How can a small helical protein grip a surface where exposed hydrophobic side chains lie among polar backbone groups? It must cover the former while leaving the latter with hydrogen-bond partners. Such a site occurs on the molybdenum ABC transporter ATP-binding protein from Beijerinckiaceae, the target of a 64-residue minibinder. All structures and binding effects described here are computed, and none has been measured.

Target sequence: MSGENRPDIKTLASLVFEDGERANFIVEAFVAELSAEGYRLGGVIQLTEAAQSCDCRDTELRNVETGQTFSILQDLGRQSQSCRVDPGAIARAAGEIAGALERSPDLLFINRFGKLEIEGKGLYAEIGAAAMAGVPTLVCVPMRFLGAWRNFTMGLDEELPCSAEALRRWWSAFAVGGAVATIRAGAAS

Starting binder: MSRARRARRLEQQLRFARLFYRFVIERREAADSGDDEAEREAEAELRRLEAKIRRLERELAELQ

This is the structural model for those sequences.
Amino acid sequence: MSGENRPDIKTLASLVFEDGERANFIVEAFVAELSAEGYRLGGVIQLTEAAQSCDCRDTELRNVETGQTFSILQDLGRQSQSCRVDPGAIARAAGEIAGALERSPDLLFINRFGKLEIEGKGLYAEIGAAAMAGVPTLVCVPMRFLGAWRNFTMGLDEELPCSAEALRRWWSAFAVGGAVATIRAGAAS
Amino acid sequence: MSRARRARRLEQQLRFARLFYRFVIERREAADSGDDEAEREAEAELRRLEAKIRRLERELAELQ
């Protein structure tokens, strides 16, 4: 009868980007859009530097549930390395993501897959936990780490180009095919 | 969600759990040192993954 050949909706998606400011802007807008639609969001996103007076080395994260922000980079001045991540900030991000996952949000955000995760550290465990829980999850993946990401996921994720349209199409497939959309439609009734 | 769609979701979760189990095994075997704390952490993680795999397998079987 009907086409039972619809592709399976993959709960883990990667937003693959080259331009981090563009990726951050797209994700911030997506969070705002979904929040305005009444979805329960969780996790942590990276903020756009373009709306700021921040130094390029100051990377801030935002918890999408609480709105609180915090820096992920160590304040070590101009030492030789620019990508020195503060272990305490990583631990905070991991805890906030794990806590959000326990509340079963409609969509979980994990800000980055990077060098720490390639080594099995950083947010590696939280990405794995989200995937194994079946909670829709978006992870931002720098293009330069895409090979490592593919080794990590072995094709079990949905790779998205860095565009609002791709994000929305992925999310809409969930909303149409799952209980998430019906909750928003019936809010007052 | 339909029964078929729930089963496919569980299969995805199970594939991830099995994948991550292999990664923990491979990472532990690649580590040369006798770092006892790292080894205990890996063992604890493997036990958690085994429990998760068993739960997912039971849930999938119940949809038969």

The binder's first helix lies along the site, while its second reaches target M132. All mutations are in the binder, and each design is built on the best design so far and compared with it.

The first design changes R to Y at position 9 and L to M at position 19, both in the first helix. The arginine rests against target T11 and F174, and the leucine against target T153 and M154. This form is predicted to perform worse against the target than the starting binder. The tyrosine trades target F174 for A179, and the methionine trades target M154 for F152 and L156. Binder Q13 also loses its hydrogen bond to the target M132 backbone, which may contribute, although binder Q12 gains one to target T11.

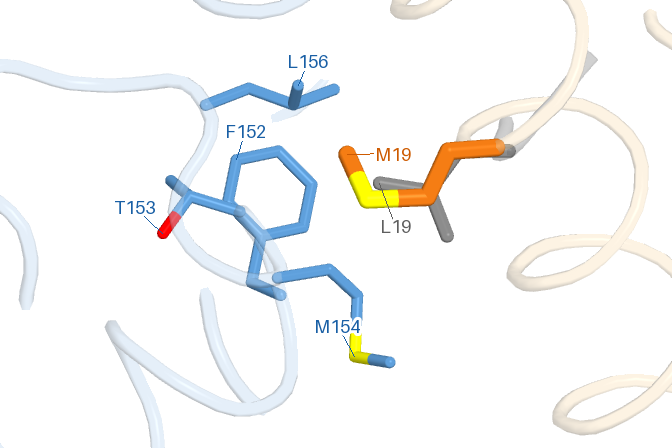
L to M at position 19, with the old side chain gray, the new one orange, and target F152, T153, M154 and L156 blue. Dashes in these pictures mark polar contacts in a single prediction; the text follows the consensus of the predictions, so the two can differ.

Binder Q13 hydrogen-bonds to the backbone of target M132 and A133, while binder L19 covers target T153 and M154. If we introduce Q to P at position 13 and L to W at position 19, we see far looser predicted binding. No reliable placement on the target emerges. Proline removes the side-chain amide and tends to disrupt helices, but the bulky tryptophan could also be responsible.

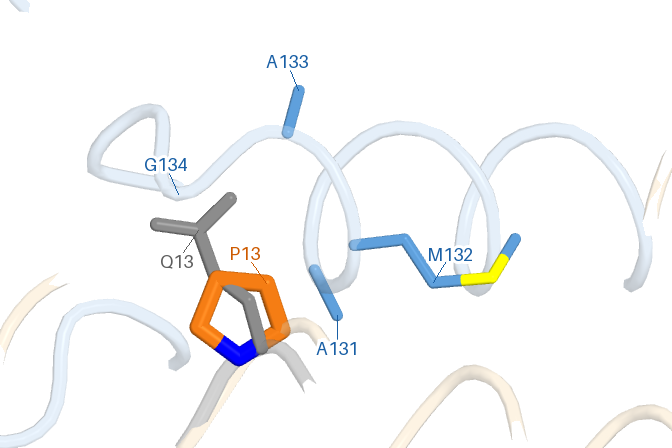
Q to P at position 13, beside target A131, M132, A133 and G134.

Next come R to F at position 8, which forms a salt bridge with target D8, and Q to E at position 13, which bonds to the target backbone. Note that the pair is expected to weaken the complex greatly. The binding geometry becomes uncertain, plausibly because phenylalanine cannot form a salt bridge and glutamate cannot donate hydrogen bonds to backbone carbonyls.

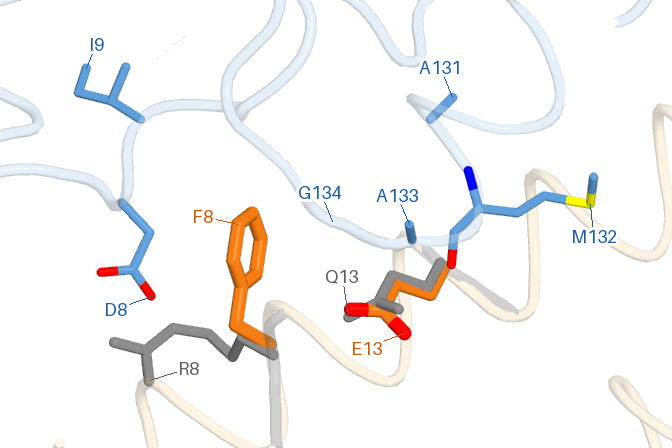
R to F at position 8 and Q to E at position 13, with target D8, M132 and A133.

Binder F16 sits against target L12, A131 and L156, and binder R27 hydrogen-bonds to the target G120 backbone. Swap F to Y at position 16 and R to G at position 27, and the modelled binder ends up weaker. The tyrosine keeps the ring's contacts, adds target M132 and bonds to the target L156 backbone. However, the glycine makes no lasting contact, and binder Q13 shifts a backbone bond from target M132 to G134. The cost may come from glycine, a poor helix former, but the mutations cannot be separated.

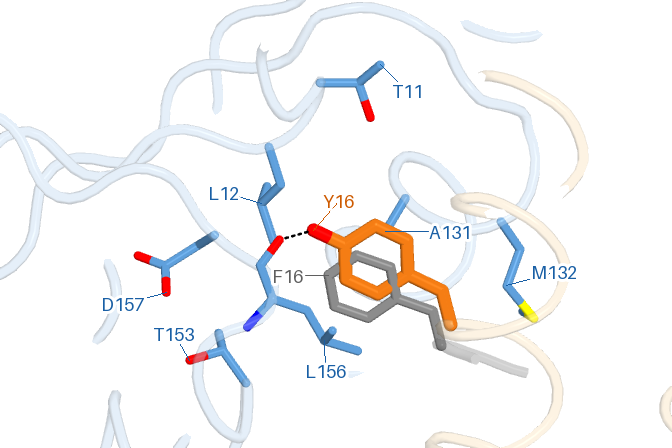
F to Y at position 16, among target L12, A131, M132 and L156.

Another design combines F to Y at positions 16 and 20, A to Y at position 17 and K to P at position 52. Binder F16 meets target L12, A131 and L156, while the other three surround target M132. If these mutations are made, binding is likely to be much poorer. The model finds no convincing complex. Crowding around target M132 and a proline within the second helix are both possible causes.

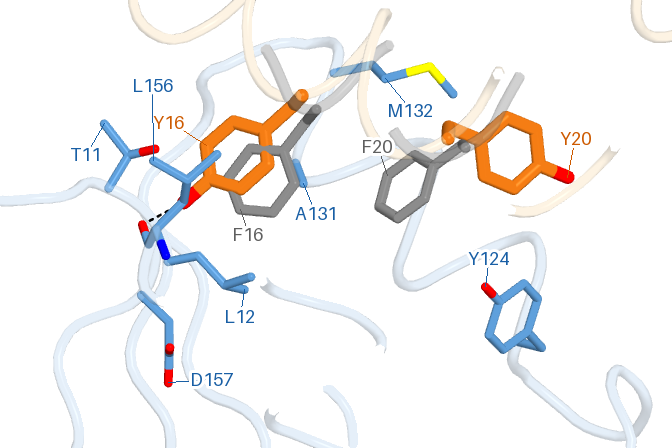
F to Y at positions 16 and 20, with target L12, Y124, M132 and L156.

Now take R to L at position 9, Q to V at position 13, F to I at position 16 and F to M at position 20. The original residues line one helical face, touching target T11, A133, L12 and F152, respectively, among others. In terms of predicted binding, the set makes the binder far inferior to the starting one. It has no well-defined placement, perhaps because hydrogen bonding and aromatic surface are removed together.

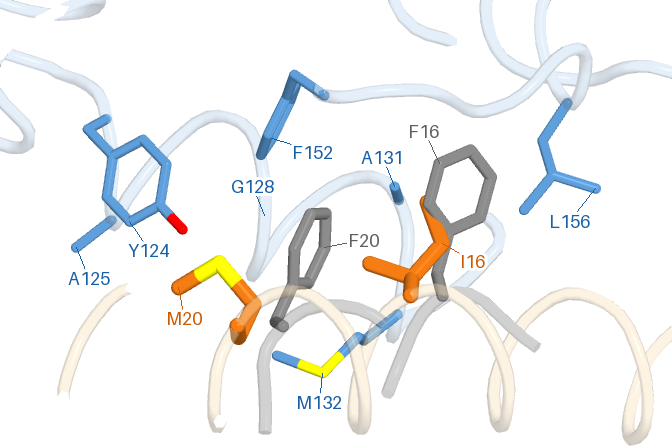
F to I at position 16 and F to M at position 20, with target G128, M132, F152 and L156.

A single mutation, F to L at position 16, replaces the ring lying against target L12, A131 and L156. Against the target, this form is predicted to perform far worse than the starting binder. No dependable bound arrangement remains. Since leucine is also hydrophobic, the position probably needs the size and flat shape of an aromatic ring.

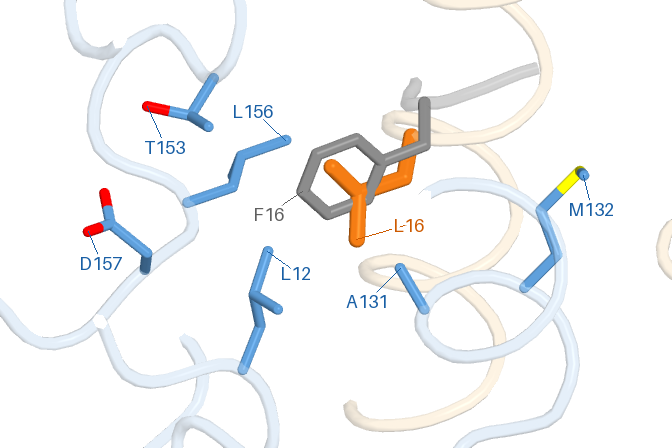
F to L at position 16, near target L12, A131, M132 and L156.

Binder R9 lies on target T11 and F174, and binder L19 on target T153 and M154. If we introduce R to W at position 9 and L to F at position 19, we see much looser computed binding. The binder cannot be placed with confidence. Either ring may be too bulky or rigid for its position.

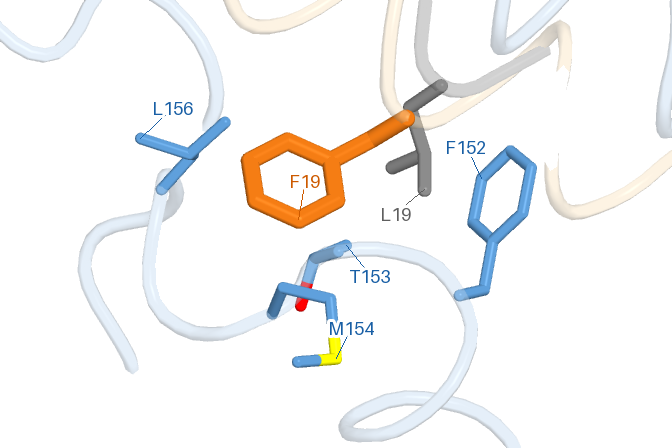
L to F at position 19, beside target F152, T153, M154 and L156.

The next mutation is R to Q at position 15, where the arginine leans on target L156. It is expected to strengthen the complex, and it is carried forward in the best design so far. Glutamine touches the same leucine, so the contacts do not explain the gain. A neutral side chain may simply sit more comfortably beside a hydrophobic one.

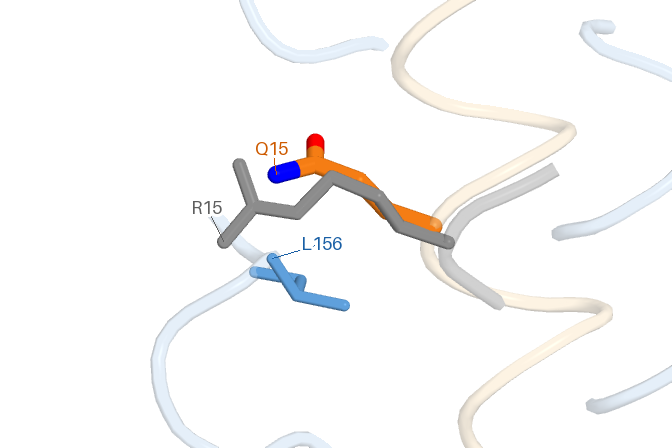
R to Q at position 15, next to target L156.

In this new background, binder R27 only grazes target Y124. Swap R to H at position 27, and the binder ends up much weaker in the prediction. Yet the histidine hydrogen-bonds to the target I118 backbone, and binder F23 gains contact with target G120. These contacts leave the loss unexplained, and show that an added hydrogen bond need not mean a better design.

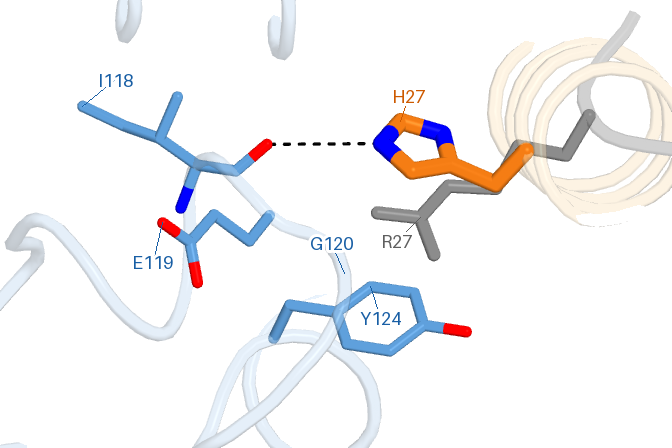
R to H at position 27, with target I118, G120 and Y124.

Consider Q to R at position 15, F to A at position 16, F to M at position 20 and A to L at position 38. The glutamine touches target L156, the rings span the target patch from L12 to F152, and the second-helix alanine has no stable partner. If these mutations are made, binding is likely to be far poorer. The arginine keeps target L156, the methionine reaches target Y124 and the leucine stays unengaged. Binder A16 loses target L12 and L156, a probable cost that accompanies the reversal of the favorable mutation at position 15.

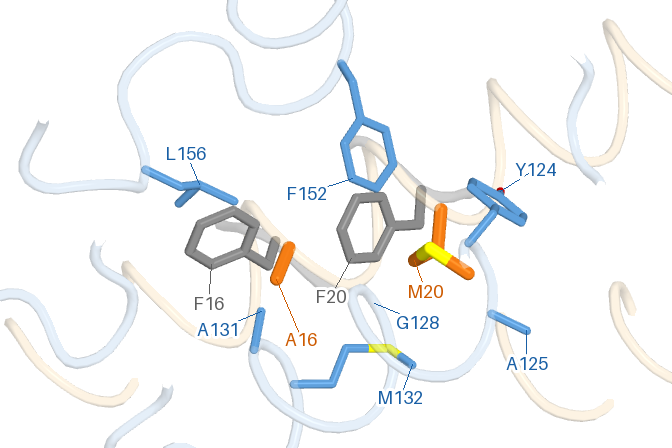
F to A at position 16 and F to M at position 20, with target Y124, A131, M132 and L156.

The following design has A to G at position 4, R to L at position 5, R to K at position 9 and F to E at position 20. Binder A4 and R5 make little or no contact, binder R9 meets target T11 and F174, and binder F20 covers target G128, A131, M132 and F152. For binding, this combination is predicted to be far inferior to the best design so far. Its position on the target is unresolved. Placing a charged glutamate on a hydrophobic patch is a likely cause, though not an isolated one.

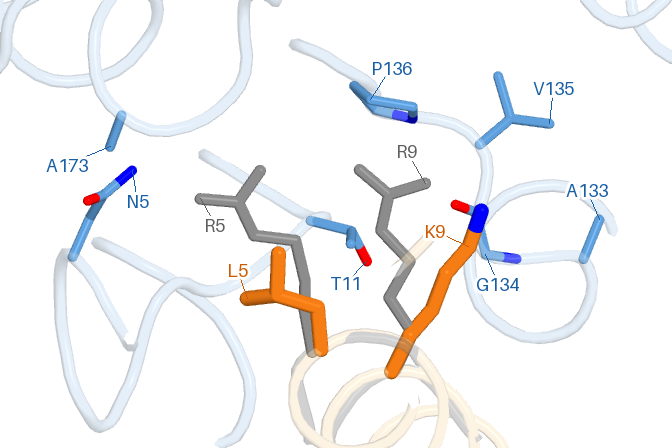
R to L at position 5 and R to K at position 9, overlaid on the earlier design's pose, near target T11, G134 and A173.

On its own, F to M at position 20 replaces the ring over target G128, A131, M132 and F152. This form is predicted to perform worse against the target than the best design so far. Methionine gives up target A131 and picks up Y124, while binder F16 gains target M132 and F152. In this background, the flexible chain may fill the space less well than the ring.

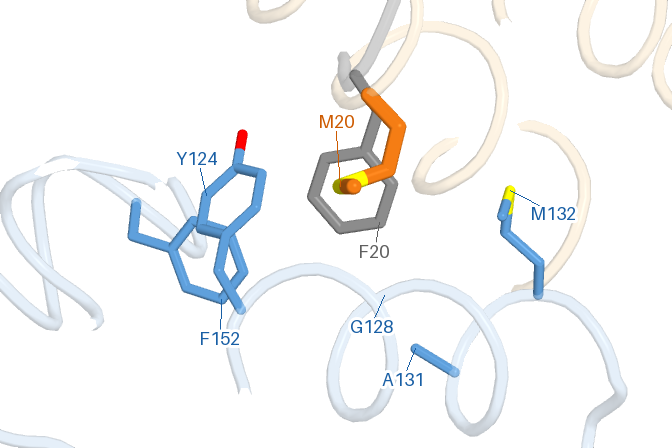
F to M at position 20, among target Y124, G128, A131, M132 and F152.

Binder R8 brushes target R6, binder R9 rests on target T11 and F174, and binder F23 and R27 skim target Y124. If we introduce R to E at position 8, R to N at position 9, F to V at position 23 and R to Y at position 27, we see far looser predicted binding. No trustworthy complex results. The lost positive charge may matter, particularly with a glutamate now near target D8.

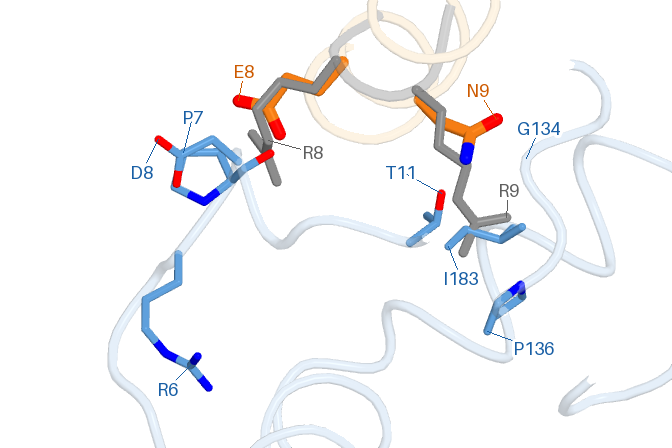
R to E at position 8 and R to N at position 9, with target R6, D8 and T11.

Next are L to I at position 19, which lies on target T153 and M154, and R to E at position 27, which just reaches target Y124. Note that these are expected to weaken the complex substantially. Isoleucine exchanges target T153 for L156, and glutamate finds no lasting partner. The branched isoleucine may fit poorly, or the glutamate may be repelled by nearby target E119.

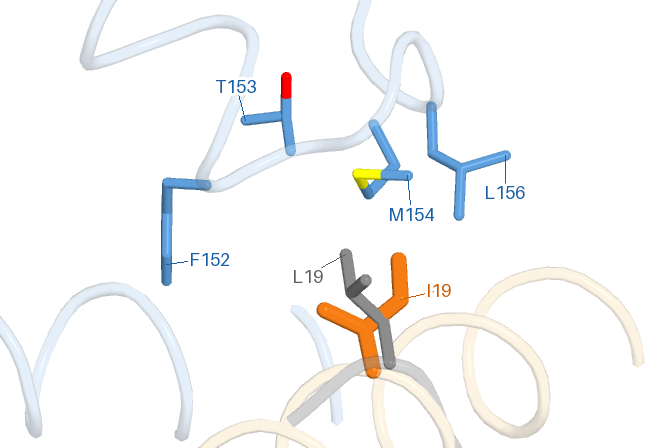
L to I at position 19, beside target T153, M154 and L156.

Binder F20 covers the patch around target M132, while binder F23, a turn along the helix, hardly meets target Y124. Swap F to M at position 20 and F to K at position 23, and the modelled binder ends up stronger, so both are carried forward. Methionine makes the same contacts as it does alone. Lysine lies along target F152 and hydrogen-bonds to the target N151 backbone. Because the methionine alone is unfavorable, the lysine accounts for the turnaround, probably by offering both a hydrocarbon stem for the ring and an amine for the backbone carbonyl.

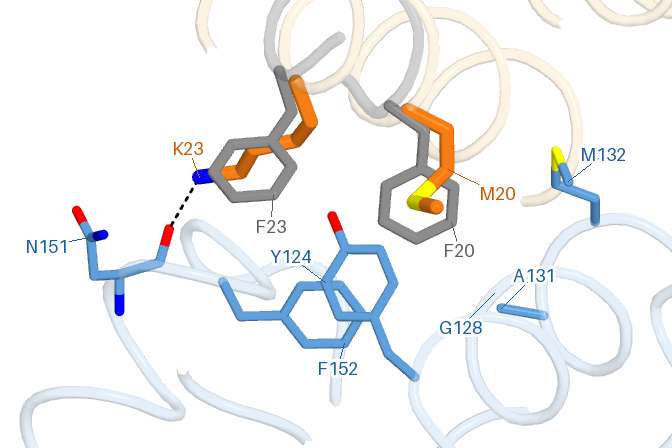
F to M at position 20 and F to K at position 23, with target Y124, M132, N151 and F152.

From there, K to R at position 23 alters the partner of target N151 and F152, and R to Q at position 27 alters a light contact with target G120 and Y124. If both are made, binding is likely to be poorer. Arginine retains the bond to the target N151 backbone but no longer lies on F152, and glutamine only brushes target Y124. Either the lost packing or the lost charge at position 27 could be responsible.

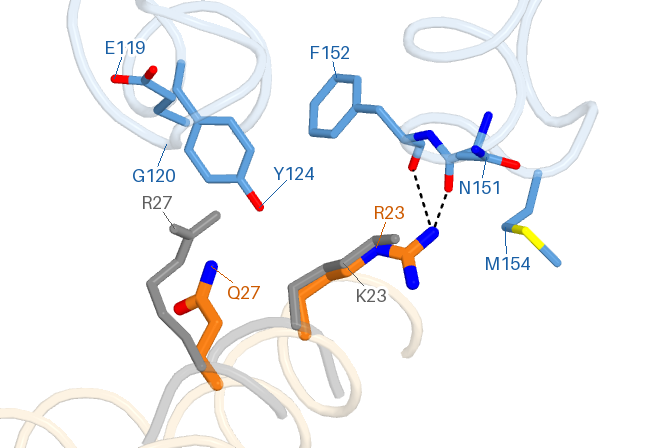
K to R at position 23 and R to Q at position 27, with target G120, Y124, N151 and F152.

Another design joins F to W at position 16 with three second-helix mutations: K to L at position 52, L to F at position 56 and E to L at position 59. Binder F16 touches target L12, A131, M132, F152 and L156, binder K52 contacts target M132 and bonds to its backbone, and the other two have no steady partners. In terms of predicted binding, the set makes the binder superior to the best design so far, and all four are kept. Tryptophan preserves the ring's contacts, adds target T153 and hydrogen-bonds to the target L156 backbone. Binder L52 stays against target M132 without the hydrogen bond, binder F56 grazes it, and binder L59 remains unengaged. The larger ring with its NH donor is a plausible contributor, but no variant isolates it.

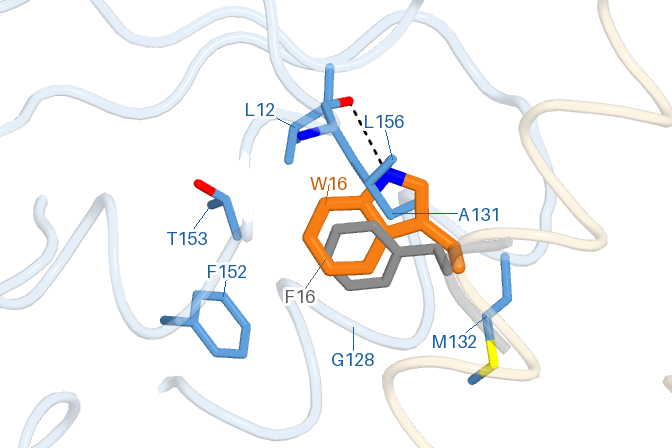
F to W at position 16, among target L12, A131, M132, F152, T153 and L156.

This design is the best overall, with a confidently modelled interface and far better predicted binding than the start. It carries Q15, W16, M20, K23, L52, F56 and L59.

Final binder: MSRARRARRLEQQLQWARLMYRKVIERREAADSGDDEAEREAEAELRRLEALIRRFERLLAELQ

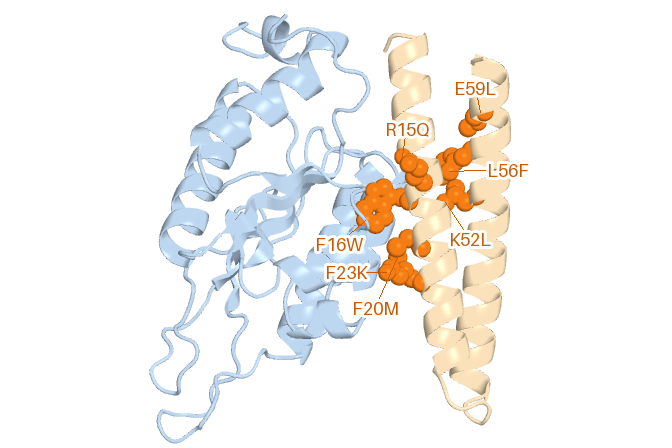
The whole final complex, with the target pale blue, the binder pale orange and the side chains that differ from the start as orange spheres.

For this target, the predictions favor a hydrophobic helical face bordered by hydrogen bonds to the target backbone. At its center, binder position 16 needs a large aromatic side chain, with tryptophan in the best design. Binder L19 covers target T153, M154 and L156, while binder A17, M20, L49 and L52 enclose target M132. Methionine at position 20 is favored only in company with lysine at position 23, which engages target N151 and F152. Glutamine is preferred to arginine at position 15. Binder R8, R9, Q12 and Q13 supply further backbone hydrogen bonds, and binder R27 is worth keeping despite its slight contact, since every design that replaces it fares worse.

The clearest things to avoid, each tested alone, are leucine at position 16 and histidine at position 27. Combined mutations also argue, less directly, against proline within either helix, acidic residues at positions 8, 13, 20 and 27, and replacement of binder R9, Q13 or L19.